Mutating a minibinder against an HPF/RaiA family protein

The target was an HPF/RaiA family ribosome-associated protein from Geothrix, possibly a single domain of it.

Target sequence: MRIEVRSSGFTTSEALRAHLERRLGSAIARRADGILRLVVRMRDENGPRGGLDKRCRIEFELRGGPRQVVEAVAGDFYAAVDAASRRLGRAVDRALDRPLG

Starting design: EEDEHATIYTFKDGGYLRFVFNAKGELLSQTRIPDGGFFFPPLFERDLEELSEEEIERLLEEAREEARR

Predicted complex (target, then binder):
Amino acid sequence: MRIEVRSSGFTTSEALRAHLERRLGSAIARRADGILRLVVRMRDENGPRGGLDKRCRIEFELRGGPRQVVEAVAGDFYAAVDAASRRLGRAVDRALDRPLG
Amino acid sequence: EEDEHATIYTFKDGGYLRFVFNAKGELLSQTRIPDGGFFFPPLFERDLEELSEEEIERLLEEAREEARR
Repeated sequence: MRIEVRSSGFTTSEALRAHLERRLGSAIARRADGILRLVVRMRDENGPRGGLDKRCRIEFELRGGPRQVVEAVAGDFYAAVDAASRRLGRAVDRALDRPLG
Repeated sequence: EEDEHATIYTFKDGGYLRFVFNAKGELLSQTRIPDGGFFFPPLFERDLEELSEEEIERLLEEAREEARR
């Protein structure tokens, strides 16, 4: 699988990249064969100002299926990645005819 | 309007190769991670350690093209 990650409004770090990569892989581990592409967009919508302004959006493309999107907003990117990755896992399970959790 | 773009290629041995570019398409980093890809299905039926320098260069140029889009 090829994974694309786009970032805007902040400078990424190795720690954040490693965290994202681990959480994505964990989220899709059981259903990865059904996924063609992952595109992650991370955006700092308020810059140096605090608040719930760090967005992580994950687009995923399924074999023979539509492209779908999940996202989360949080006060820091680690939390946003965590929440978006959990939503990814659930959305992939739903789209591939898994019983709903 | 995006500041950075990373492209990650995954391999059969669980390794992956990450290229990071700025908005102008200039390479900021290239990272080889030999044991980080157990959670990702391989894009290639090849091991990362088997790639020649020429093959890595081709992947870099493909990733640069993606960063430009």

The 69-residue binder laid its first strand alongside the target's, pairing backbones with target I3, V5 and S7. Its second strand faced the target helix bearing E14, R17 and E21, while a loop set binder F40 against target I3, E21, L24, G25 and I28. Each candidate was made from the best design so far, called the baseline, and compared with it. All structures and binding outcomes are computational estimates, and none was measured.

1. F40M/L43P came out far behind in the prediction. Binder F40 had covered a largely hydrophobic patch between the target's strand and helix, whereas methionine only grazed target I28 and A32. Proline gave up the leucine's contacts with target M1 and R2, and binder P41 lost its backbone hydrogen bond to target M1. Poorer filling of the patch and a reshaped loop may both have contributed.

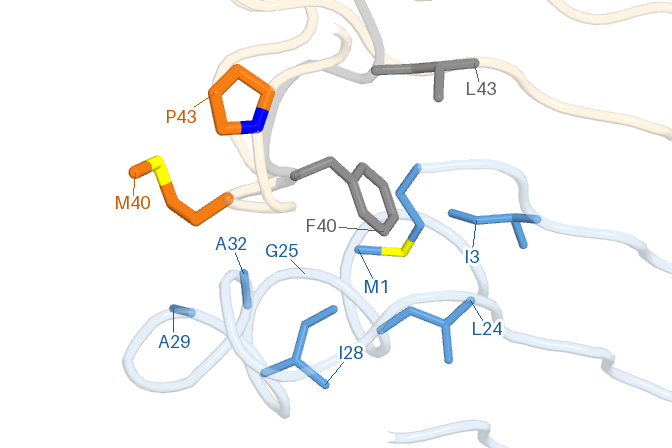
F40M/L43P near target M1, I3, L24 and I28, with old side chains in gray, new ones in orange and target residues in blue. Throughout, dashed lines are the polar contacts of just the one model drawn; the description keeps to bonds found in a majority of the models.

2. With E4A/Y16E, predicted binding was greatly reduced. Alanine kept the backbone pairing with target S7 but could not replace the glutamate's hydrogen bond to target T12 or its salt bridge with target R17. Binder Y16 had rested against target E21 and hydrogen-bonded to it, so glutamate there probably exchanged a favorable contact for repulsion between like charges.

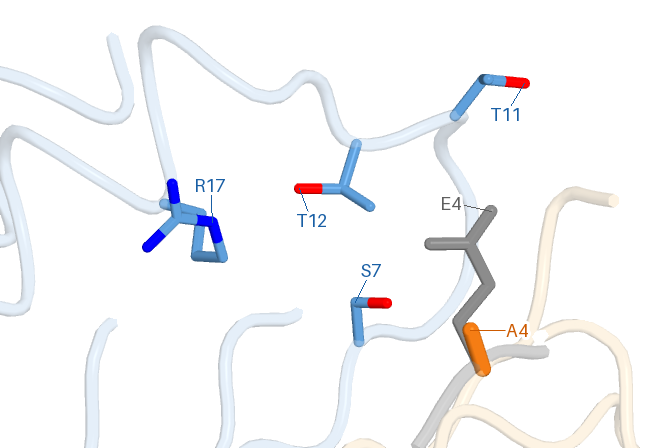
E4A with target S7, T12 and R17.

3. E1A/F39Y weakened the modelled interaction. Binder position 1 lost its backbone hydrogen bond to target S8, and tyrosine only brushed target G25, where phenylalanine had lain closely. Binder L43 also drew away from target R2. The losses were spread out and could not be assigned to either mutation.

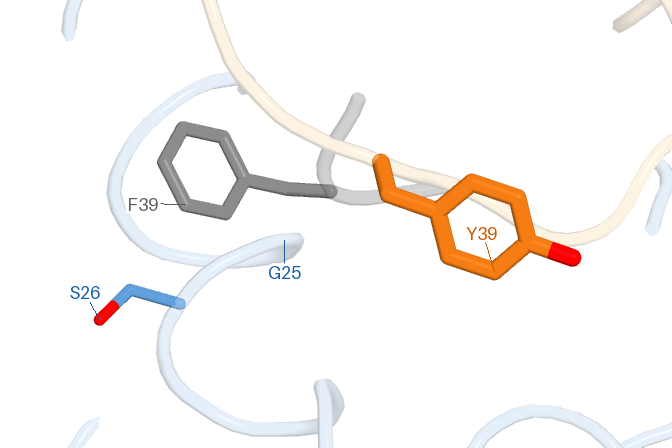
F39Y beside target G25 and S26.

4. T10S/P42A/R69W was expected to hurt binding considerably. Serine retained a hydroxyl but not the threonine's hydrogen bond to the backbone of target M1, and tryptophan lost the backbone hydrogen bond that binder R69 had made to target R6. Position 42 stayed marginal. Binder T7 also let go of target E4, suggesting a wider loosening along the paired strands.

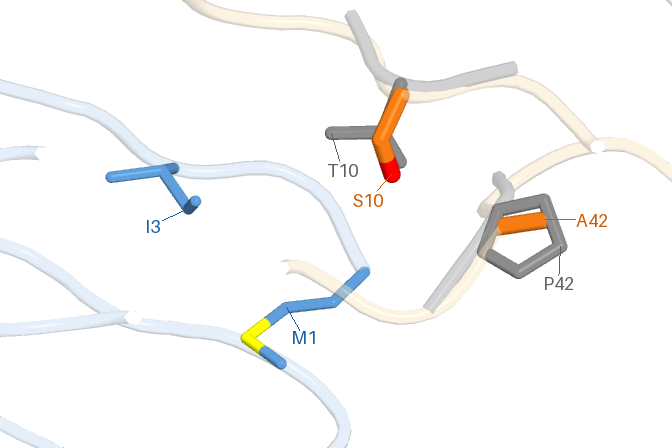
T10S/P42A near target M1 and I3.

5. E2W/T7M came out ahead in the prediction and became the baseline. Binder E2 had formed salt bridges with target R6 and R41; tryptophan instead spread across target R6, S7, S8 and R41. An indole ring can lie against arginine side chains and bury a broad surface, which may have outweighed the lost charge pairs. Methionine stayed against target E4 without the threonine's hydrogen bond or its contact with target R2. Its share of the gain was unknown.

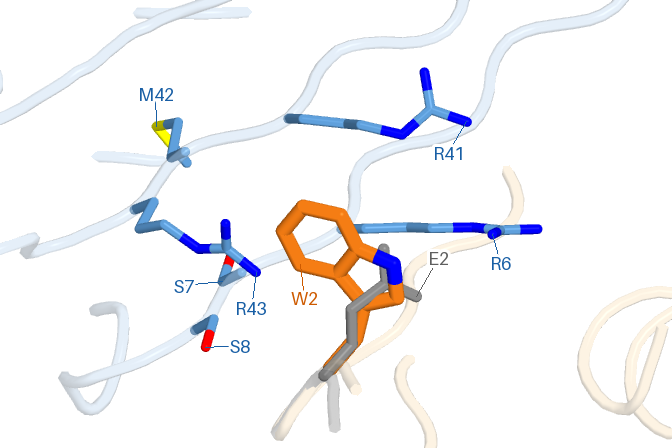
E2W with target R6, S7, S8 and R41.

6. The modelled interaction became much weaker with E1I/W2K/F40L. Lysine only skimmed target S7, G9 and F10, leaving the arginines that tryptophan had covered, perhaps because it shared their charge. Leucine reached target I3, E21 and L24 but no longer G25 or I28, and isoleucine was as peripheral as the glutamate before it. Binder D3 also lost its backbone pairing with target S7.

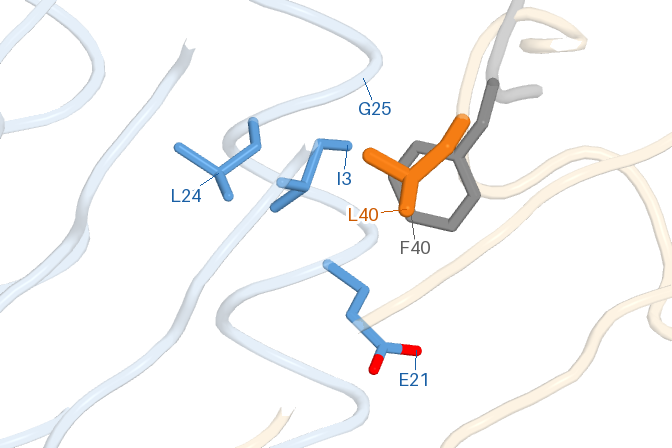
F40L with target I3, E21, L24 and G25, the old binder superimposed on the new pose.

7. Predicted binding was reduced by W2E/M7T/T31L. The two reversions restored the salt bridges with target R6 and R41 and the hydrogen bond to target E4, while leucine, like threonine, scarcely reached target E14. The recovered polar contacts apparently did not compensate for giving up the tryptophan and methionine.

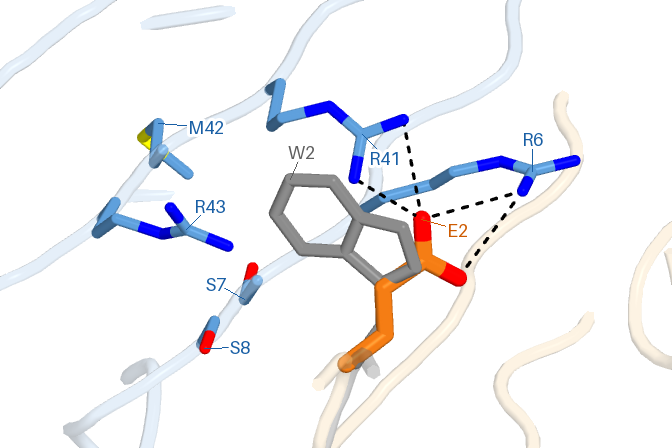
W2E with target R6, S7, S8 and R41.

8. I8M/L43Q fell behind the baseline in the prediction. Methionine preserved the isoleucine's backbone pairing with target I3 and its contacts with target I3 and E21, so the contacts at that position offered no explanation. Glutamine did not sustain the leucine's hold on target M1, and binder P41 lost its backbone hydrogen bond there. A hydrophobic residue at position 43 may have helped to seat the loop.

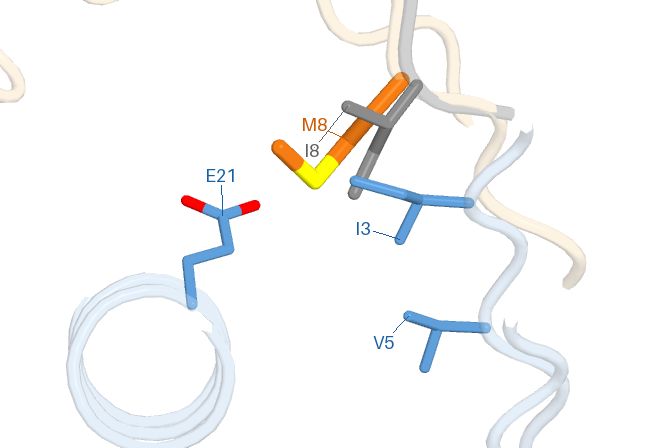
I8M beside target I3, V5 and E21.

9. E1N/A6G/T31R strengthened the modelled interaction and was carried forward as the baseline. Where threonine had hardly reached target E14, the longer, positively charged arginine lay against it and formed a salt bridge. Binder N1 made a backbone hydrogen bond to target S8, and glycine kept the pairing with target V5. Binder E4 engaged target T12 more closely and binder W2 reached target R43, although binder F39 left the target helix. The new salt bridge was a plausible contributor, but was not tested alone.

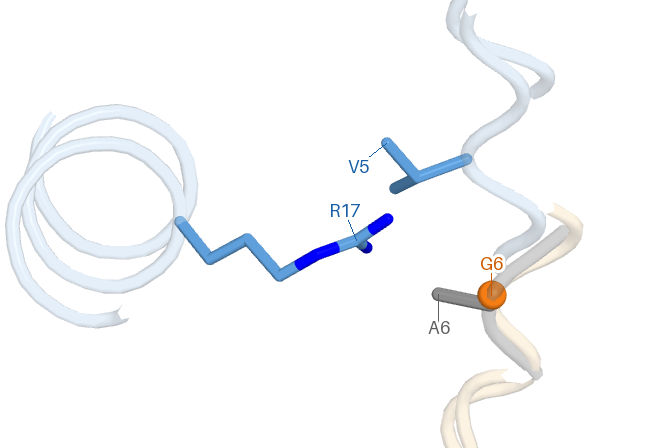
A6G next to target V5 and R17.

10. D3E/I8Y/P42K was expected to hurt binding badly. Glutamate kept the aspartate's contacts, tyrosine added a contact with target V5 and a hydrogen bond to target E21, and lysine found no stable partner. Elsewhere, binder E4, P41 and A67 lost hydrogen bonds to target T12, M1 and R6, respectively. The bulky ring may have displaced its surroundings, though the contacts did not clearly account for so large a decline.

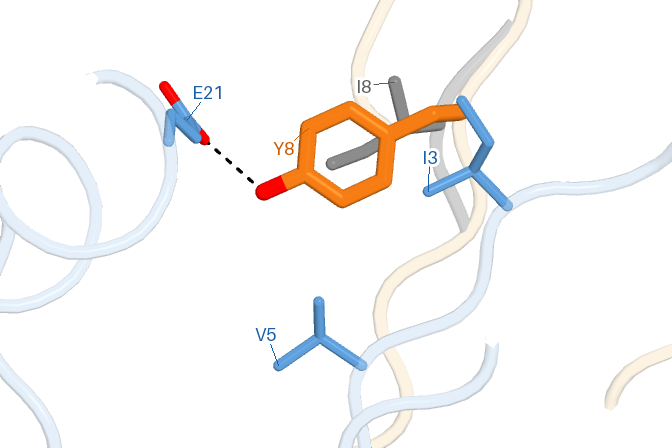
I8Y among target I3, V5 and E21.

11. With K12P/R31T, the modelled interaction got weaker. Threonine was too short and lacked the charge to maintain the salt bridge with target E14, and binder E4 also lost its bridge to target R17. Neither lysine nor proline at position 12 touched the target consistently. This supported a role for binder R31, although proline could have acted through the binder's fold.

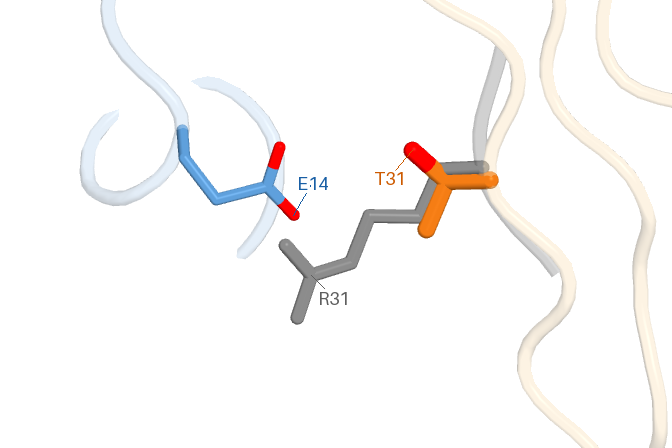
R31T opposite target E14.

12. Predicted binding dropped sharply for R18H/P42Q. Binder R18 had formed salt bridges with both target E14 and E21. Histidine, shorter and mostly neutral, stayed against target R17 but offered only a hydrogen bond to target E21. Binder E4 also lost its salt bridge with target R17. Since position 42 remained peripheral, disruption of this charge network seemed the likelier cause.

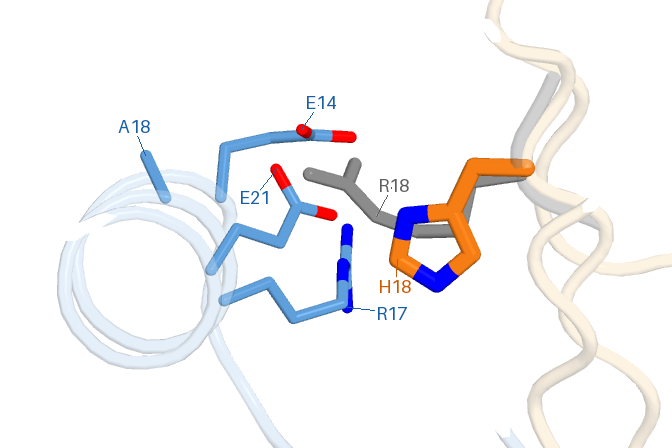
R18H facing target E14, R17 and E21.

13. D3N/E4M/P42D came out a long way behind in the prediction. Methionine retained the backbone pairing but lost the glutamate's hydrogen bonds to target T12 and its salt bridge with target R17. Asparagine left target S8 and moved its hydrogen bond from the backbone of target G9 to that of F10. The new aspartate sat near target D33, where repulsion may have added to the cost.

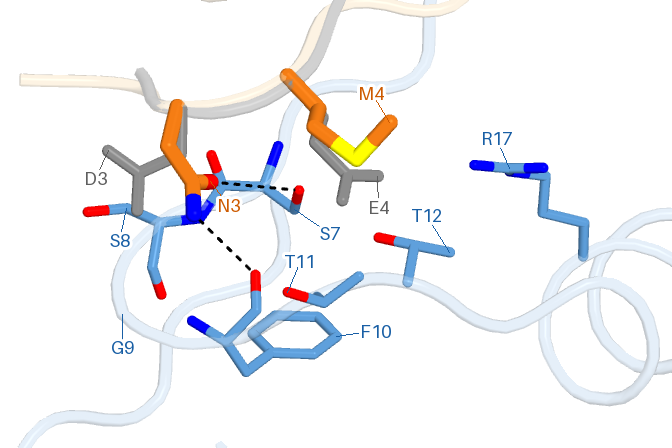
D3N/E4M with target S7, S8, G9, F10, T12 and R17.

14. W2E/Y16F was expected to hurt binding. This time glutamate formed no salt bridges and lay against target F10, abandoning the surface that tryptophan had covered. Phenylalanine still rested on target E21 but lacked the hydroxyl needed to hydrogen-bond to it. Either loss could have explained the result.

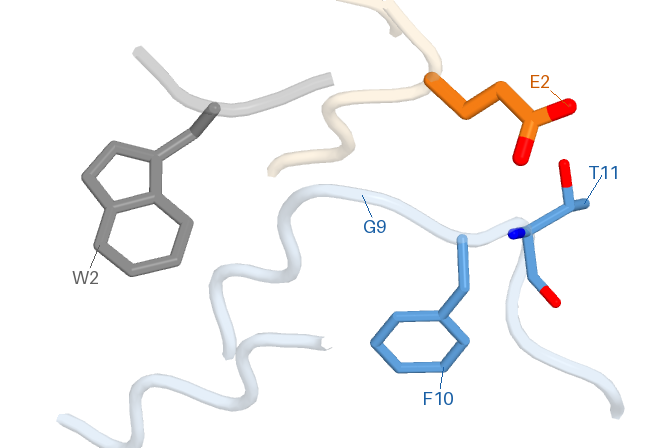
W2E near target G9, F10 and T11, with the old binder overlaid on the new pose.

15. G6M/R31K/F40L left the modelled interaction far weaker. Methionine added contacts with target V5 and R17, and lysine kept the salt bridge with target E14 without lying against it as arginine had. Leucine touched target I3 and G25 but missed L24 and I28. As with the earlier replacements of binder F40, a non-aromatic side chain seemed unable to span the patch, though crowding at position 6 was also possible.

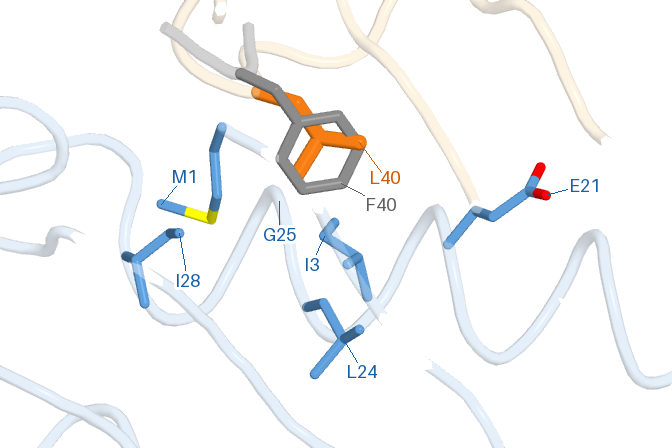
F40L with target I3, L24, G25 and I28.

16. For E4V/M7R, predicted binding was strongly reduced. Valine, like alanine and methionine before it, kept only the backbone pairing with target S7 and lost the links to target T12 and R17. Arginine gained a salt bridge with target E4 but approached the similarly charged target R2. Every nonpolar replacement of binder E4 had thus accompanied a large predicted loss, suggesting that its carboxylate mattered, although each came with other mutations.

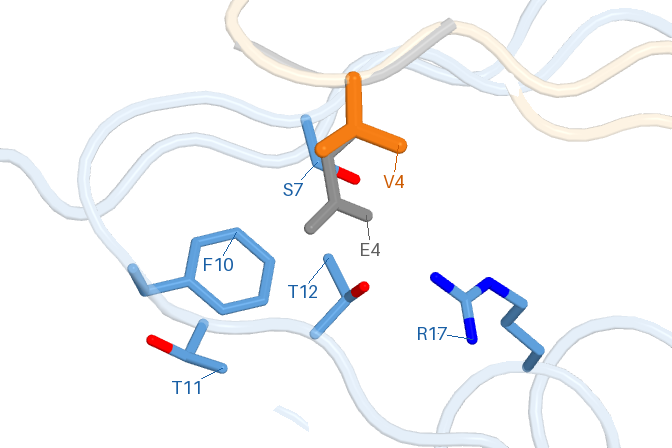
E4V with target S7, T12 and R17.

The best design overall was candidate 9, carrying E1N/E2W/A6G/T7M/T31R. It came out far ahead of the starting design in the prediction, with a confidently modelled interface.

Final design: NWDEHGMIYTFKDGGYLRFVFNAKGELLSQRRIPDGGFFFPPLFERDLEELSEEEIERLLEEAREEARR

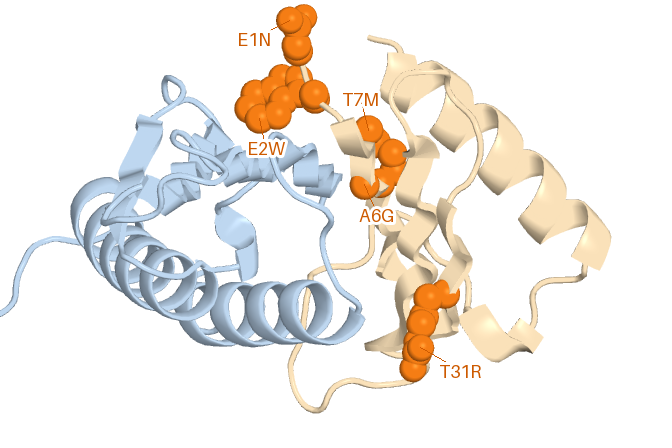
The final complex, with the target in pale blue, the binder in pale orange and side chains that differ from the start as orange spheres.

Because mutations always came in groups, the preferences of single positions remained inferences. The predictions favored a binder strand paired with target I3, V5 and S7, with an aromatic residue anchoring each end: tryptophan at binder position 2 over target R6, S8, R41 and R43, and phenylalanine at position 40 across target I3, L24, G25 and I28. Around the target helix they favored complementary polar groups, namely glutamate at binder position 4 for target T12 and R17, arginines at 18 and 31 for target E14 and E21, and tyrosine at 16 for target E21. The best design also had a small residue at position 6, isoleucine at 8 and a loop hydrogen-bonded to target M1. The predictions argued against shrinking either aromatic anchor, making position 4 nonpolar, enlarging positions 6 and 8, or placing like charges beside target R2, E21 or D33.